# Substitutions in a minibinder against an Amycolatopsis DUF3558 protein

The target is a DUF3558 domain-containing protein from Amycolatopsis, or possibly one domain of it.

Target sequence: MSALAAATVASLVACSGGGAADNNSSPSSSAPDASSSSADPSLKVPAPLPTQELLSDPCSALTDAQLADIGLAPPGKVSQGPPDLCGWSASTIPENRVNVGAVPQNKGGISDIYDQKAQQAYFQPVTVNGYPGVLAAADDLRSSGTCSLWVGITDQLAFTVVTMITTGQNKPKTCESAQKIGAAVVTHLKGAA

Starting binder sequence: LEEKKKLYLRYLVQFGGSPKLLKQLVEKIKRELSEEEVEEVLEKARENVAKKIFERFKKVVDA

Modelled complex:
Amino acid sequence: MSALAAATVASLVACSGGGAADNNSSPSSSAPDASSSSADPSLKVPAPLPTQELLSDPCSALTDAQLADIGLAPPGKVSQGPPDLCGWSASTIPENRVNVGAVPQNKGGISDIYDQKAQQAYFQPVTVNGYPGVLAAADDLRSSGTCSLWVGITDQLAFTVVTMITTGQNKPKTCESAQKIGAAVVTHLKGAA
Amino acid sequence: LEEKKKLYLRYLVQFGGSPKLLKQLVEKIKRELSEEEVEEVLEKARENVAKKIFERFKKVVDA
């Protein structure tokens, strides 16, 4: 499929230097694909959410009331990255843990995760509180209770939720838990707007 | 120190599909750990992450 060759129908994408449809559009390689180059409208966020608090402190992603509702014990503890992540343990089963953080290194937000689909061991698009998300990780540890979720909150920023539920009845529900936590983060960010 | 090694393995599982993040992770690992400790992380990665992820990680470490 020469789809890489190109979109001659609507838009011959040229290099910036050309201004015009250069050519042969050696367009297939990496040059026109910057980290923010995704144009897929299904990946656009419906409204950009505030990012500064989350970027400054990943432990701000969930309020104490939300942590209590989810069953996570405050305070969170930041692990310095890149990316920086906040970690919490479950209140009643401390070996169960959750990590949350924005990943500004993915400058195209959720579209960067889509660009890396071939490198993911699983890849399942989801909608998280109205925002584009995907369950995806480089290694598939879901049967061991680990699930990774990505949620786009601006066209240039996504956050990740990783649940590590190794013990108890929620182990097979780790991806459901990740989505519930991601939805709570989106709710918090909406309230900070 | 043992908590750092656990963190690095989790980062490999989540982010090992991103060449940019993997490179940054390896740079951090080499900056913070001795050669012996890096070998320990490599051995734990060989045992605990998918073969494809481990091979990417080892290639970046060895570069």

The site combines strand residues, including Leu85, Trp150, Val162 and Met164, with loops around Pro82, Gln105 and Ala138 and a helix bearing Gln119. The binder is a helical protein of 63 residues. All structures and outcomes here come from computation rather than experiment. Each step compares one substitution with the reference, the best design so far.

## Step 1: Y11L

Binder Tyr11, in helix 1, lies against target Gly81, Pro82, Pro83 and Leu85 and hydrogen-bonds to the Pro83 backbone. If the binder is given Y11L, it is predicted to bind worse. The variant cannot be placed reliably on the target, plausibly because leucine offers neither the broad ring nor the hydroxyl. Tyrosine stays.

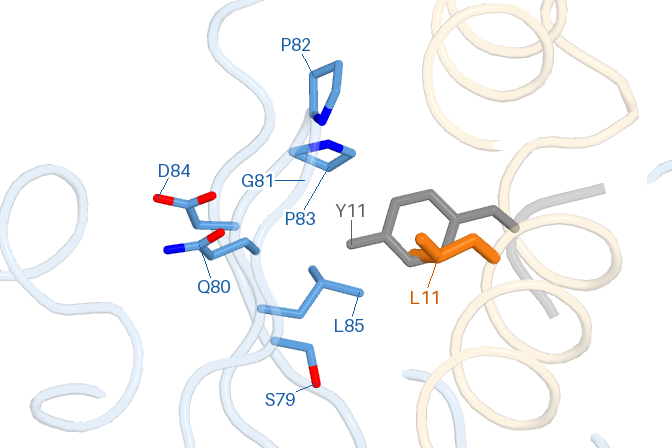
Y11L near target Ser79 to Leu85, with the old side chain gray, the new one orange and target residues blue. Each close-up shows one of several predicted models, with close polar atoms joined by dashes; the text follows the consensus of the predictions, so the two can differ.

## Step 2: K20I

Binder Lys20, in helix 2, has no lasting contact with the target. Following K20I, the binder is expected to bind more strongly. Isoleucine only grazes target Gln105, so the gain may owe as much to removing a flexible, charged side chain as to packing. This variant becomes the reference.

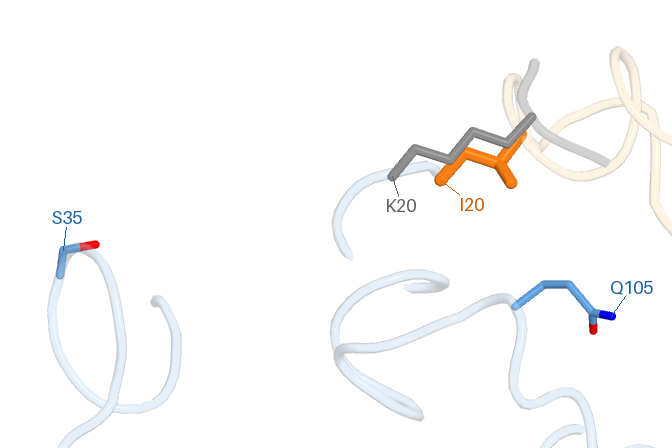
K20I with target Ser35 and Gln105.

## Step 3: R10F

Binder Arg10, in helix 1, sits near another positive charge, target Arg97. Carrying R10F, the binder is predicted to engage the target far more readily. The ring rests on target Leu85, Asn99, Val162 and Met164, while binder Leu21 gains contact with target Pro82. Charge repulsion appears to give way to largely hydrophobic packing. R10F is carried forward.

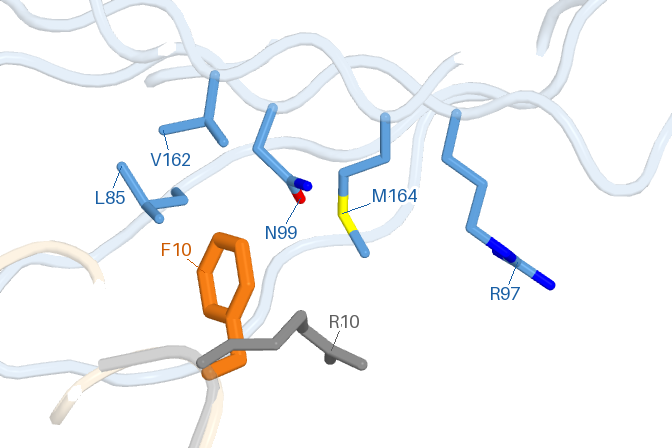
R10F with target Leu85, Arg97, Asn99, Val162 and Met164.

## Step 4: F10I

Binder Phe10 now covers that patch of the target's strands. Should F10I be made, recognition is predicted to deteriorate sharply. Isoleucine reaches only target Met164, and binder Tyr11, Val13 and Phe15 each lose some contact, although new hydrogen bonds form elsewhere. The shorter, branched side chain probably cannot span the patch. Phenylalanine stays.

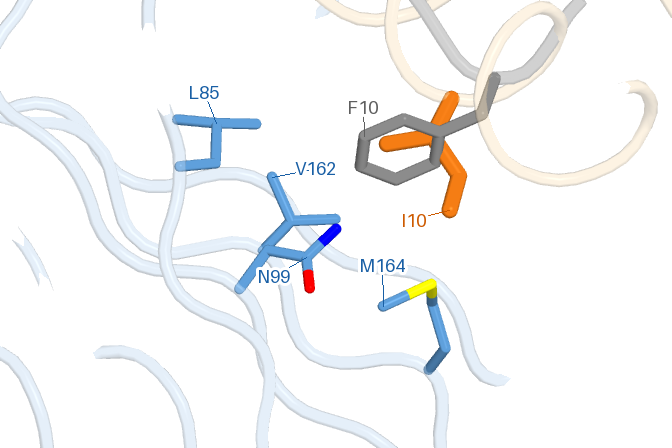
F10I with target Leu85, Asn99, Val162 and Met164.

## Step 5: Q14N

Binder Gln14, in helix 1, hydrogen-bonds to target Ser148 and touches Val162. The computed verdict on Q14N is beneficial. Asparagine keeps both interactions, while binder Phe15, Leu21 and Leu25 gain contact with target Val162, Pro83 and Pro82, respectively. The shorter amide may let the helices settle closer. Q14N joins the reference.

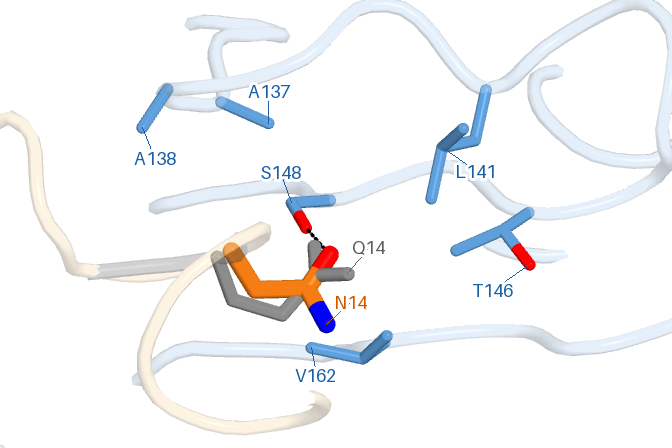
Q14N among target residues including Thr146, Ser148 and Val162.

## Step 6: Q24L

Binder Gln24, in helix 2, leans on target Pro82. Given Q24L, the binder is expected to bind much as before. Leucine keeps that contact and adds target Gln105, suggesting that extra nonpolar surface is worth little here. The reference is unchanged.

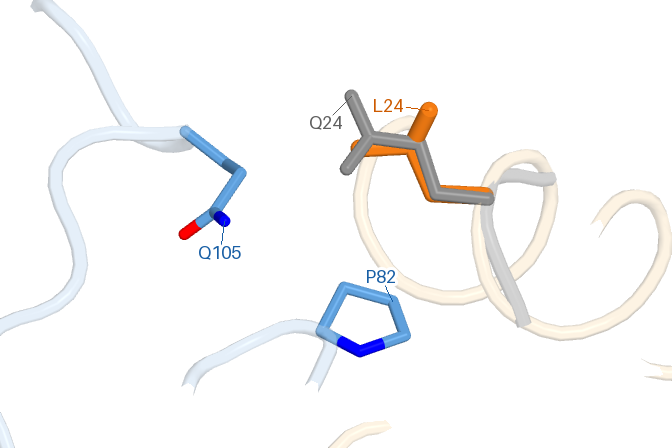
Q24L with target Pro82 and Gln105.

## Step 7: F10L

Binder Phe10 contacts target Leu85, Asn99, Val162 and Met164. Following F10L, predicted binding is weaker. Of these partners leucine, like isoleucine, retains only Met164. Hydrophobicity alone seems insufficient without the ring's reach and flat face, and Phe10 remains.

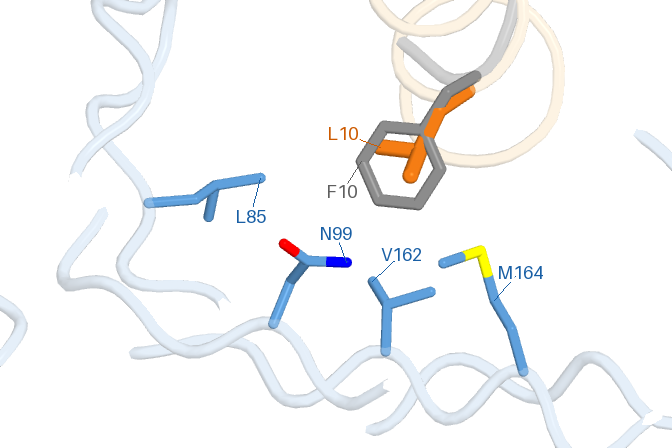
F10L with target Leu85, Asn99, Val162 and Met164.

## Step 8: A50L

Binder Ala50, in a loop, hydrogen-bonds through its backbone to target Asp139. With A50L, the modelled binder binds far less readily. That bond disappears, as does the contact between binder Ile53 and target Ala138. The larger side chain probably displaces the loop, which would explain how it breaks a backbone interaction. Alanine is kept.

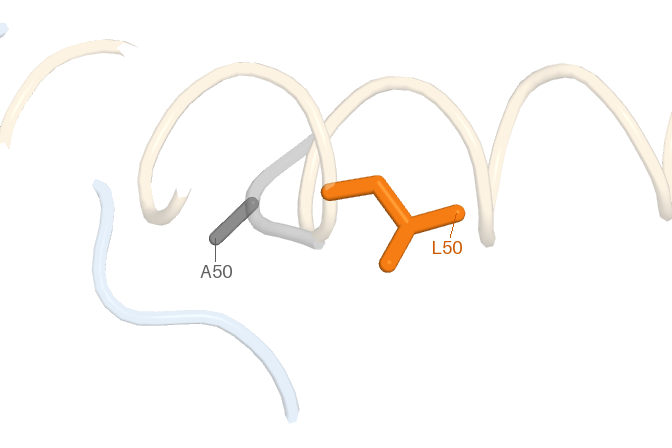
A50L with the old binder overlaid on the new pose and no target residue near enough to draw.

## Step 9: G17A

Binder Gly17, in the loop after helix 1, brushes target Gln116, Gln119, Gln120 and Ala138. Should G17A be made, recognition is expected to continue essentially unaltered. Alanine sits more firmly against the latter three, and binder Lys52 gains a hydrogen bond to the target backbone as binder Arg56 loses one. Gains and losses may cancel. Glycine stays.

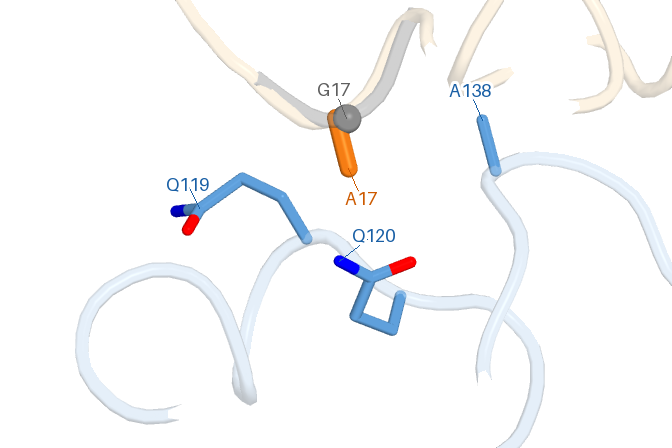
G17A with target Gln119, Gln120 and Ala138.

## Step 10: L21E

Binder Leu21, in helix 2, nestles among target Pro82, Pro83, Val103 and Gln105. The computed verdict on L21E is strongly detrimental. No dependable bound arrangement emerges, probably because a carboxylate is costly to bury in such nonpolar surroundings. Leucine is retained.

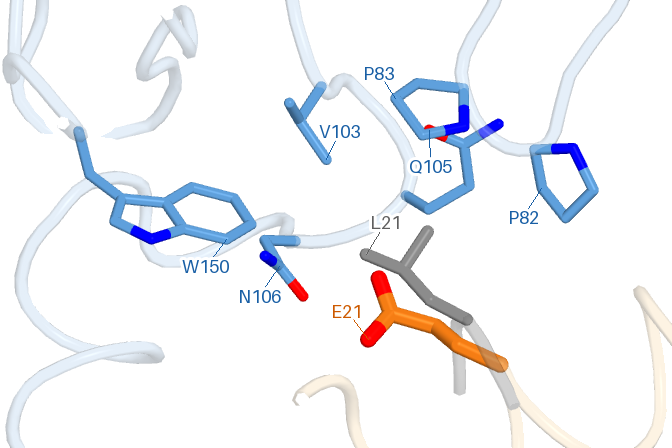
L21E overlaid on the reference pose, with target Pro82, Pro83, Val103, Gln105, Asn106 and Trp150.

## Step 11: G17W

Binder Gly17 lies lightly against the target's helix and Ala138. If the binder is given G17W, it is predicted to bind far worse. Tryptophan reaches target Ile113, Gln116, Ala138 and Trp150, but binder Val13 loses its backbone hydrogen bonds to target Ala138 and Asp139. The space apparently admits a methyl group, whereas an indole pries the backbones apart. The reference stands.

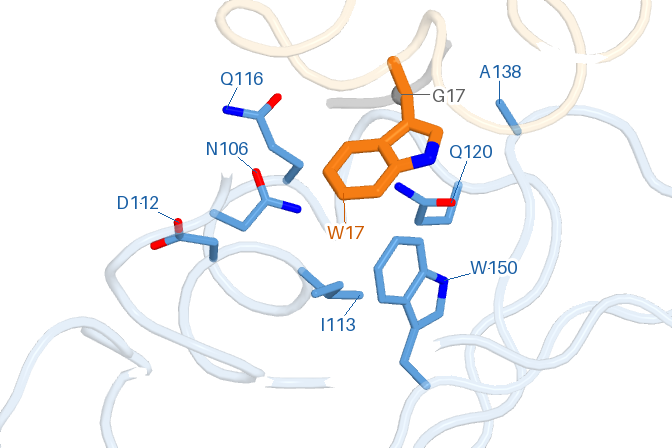
G17W among target residues including Ile113, Gln116, Ala138 and Trp150.

## Step 12: L21P

Binder Leu21 bridges the target loops carrying Pro82 and Val103. Following L21P, modelled binding is much weaker, and the binder's placement becomes uncertain. Proline lacks leucine's reach and a backbone NH, so it may both vacate the nonpolar patch and distort helix 2. Leucine again stays.

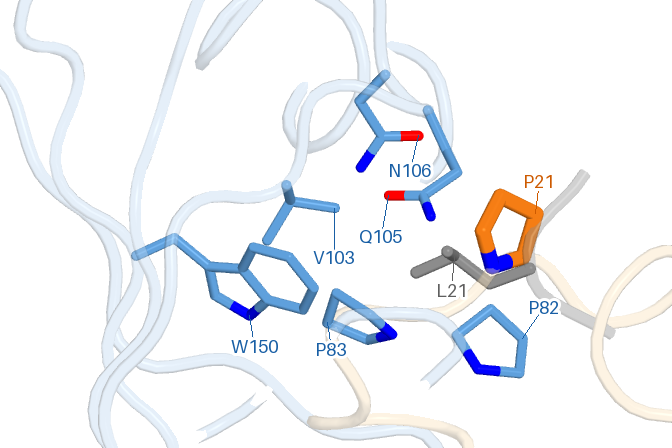
L21P overlaid on the reference pose, with target Pro82, Pro83, Val103, Gln105, Asn106 and Trp150.

## Step 13: V49A

Binder Val49, in a loop, makes only glancing contact with target Asp139. Bearing V49A, the binder is predicted to bind far less readily. Alanine has no persistent target contact, but so small a loss does not explain the result. Valine, which is kept, may support the binder's own fold.

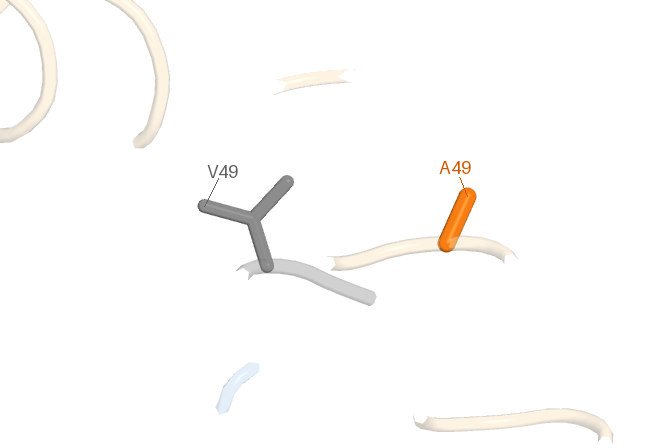
V49A with the old binder overlaid on the new pose and no target residue near enough to draw.

## Step 14: F15I

Binder Phe15, in helix 1, presses against target Pro83, Leu85, Trp150, Thr160 and Val162. Should F15I be made, recognition is expected to deteriorate greatly. Isoleucine merely skims target Pro82, Pro83 and Trp150, presumably leaving a hydrophobic hollow underfilled. The ring is retained.

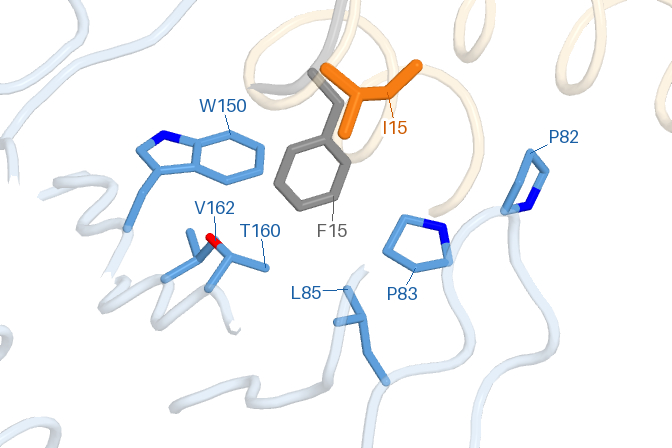
F15I with target Pro82, Pro83, Leu85, Trp150, Thr160 and Val162.

## Step 15: F54Y

Binder Phe54, in helix 4, makes no sustained target contact. The computed verdict on F54Y is essentially inconsequential. Tyrosine also stays clear of the target, so its hydroxyl probably has little to offer the interface. The reference keeps phenylalanine.

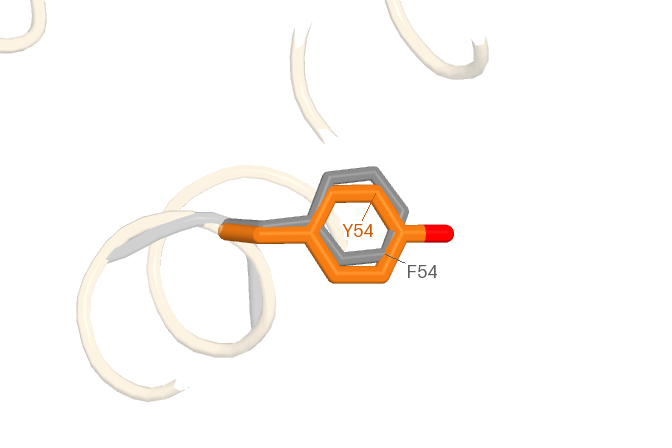
F54Y, with no target residue near enough to draw.

## Step 16: I53F

Binder Ile53, in helix 4, rests on target Ala138. Given I53F, the binder is expected to bind much worse. Phenylalanine still meets that alanine, while binder Leu25 parts from target Pro82. The contacts do not readily explain so large an effect, though the ring may fit poorly. Isoleucine stays.

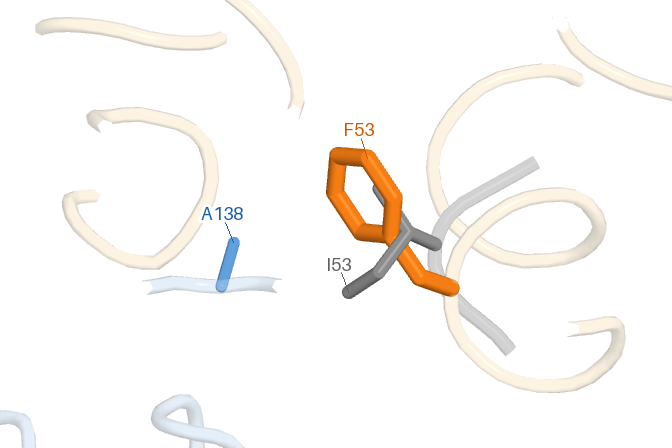
I53F with target Ala138.

## Step 17: I20R

Binder Ile20 lies against target Gln105. Following I20R, predicted binding is far weaker. Arginine forms a salt bridge with target Asp112 in place of that packing, and binder Arg56 loses its hydrogen bond to the target Gln119 backbone. Since lysine also trails isoleucine, long cationic side chains seem ill suited here, even with an acidic partner available. Ile20 is kept.

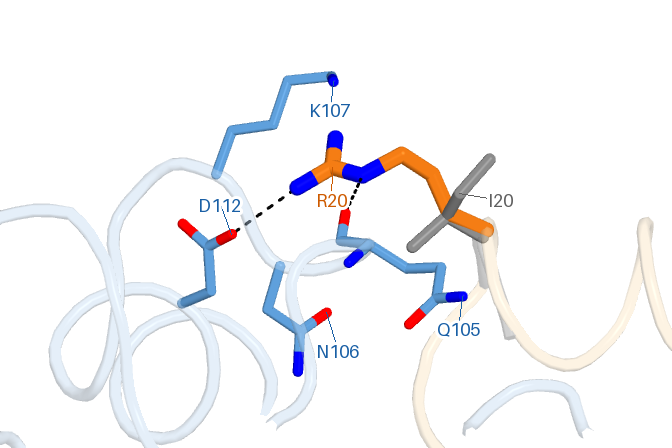
I20R with target Gln105, Asn106, Lys107 and Asp112.

## The design with R10F, Q14N and K20I

The best design of the series carries these three substitutions. Its interface is modelled with confidence, and it is predicted to bind far better than the starting design.

Final binder sequence: LEEKKKLYLFYLVNFGGSPILLKQLVEKIKRELSEEEVEEVLEKARENVAKKIFERFKKVVDA

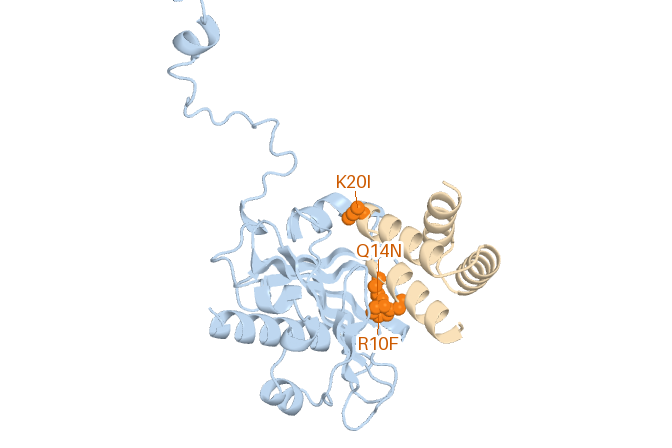
The final complex, with the target pale blue, the binder pale orange and side chains that differ from the start as orange spheres.

## What the target wants

The predictions favor aromatic rings along binder helix 1: Phe10 and Phe15 on the target's hydrophobic strands, and Tyr11 against its Pro82 loop. Beside them, the short amide of binder Asn14 suits target Ser148. In binder helix 2, they favor aliphatic side chains at Ile20 and Leu21.

Around target Ala138 and Asp139, they favor preserving the backbone hydrogen bonds of binder Val13 and Ala50, with glycine or alanine at binder position 17, valine at 49 and isoleucine at 53. Binder positions 24 and 54 tolerate the substitutions tried.

They disfavor aliphatic replacements for the helix 1 rings, positive charge at 10 or 20, glutamate or proline at 21, a smaller residue at 49, and large increases in bulk at 17, 50 or 53.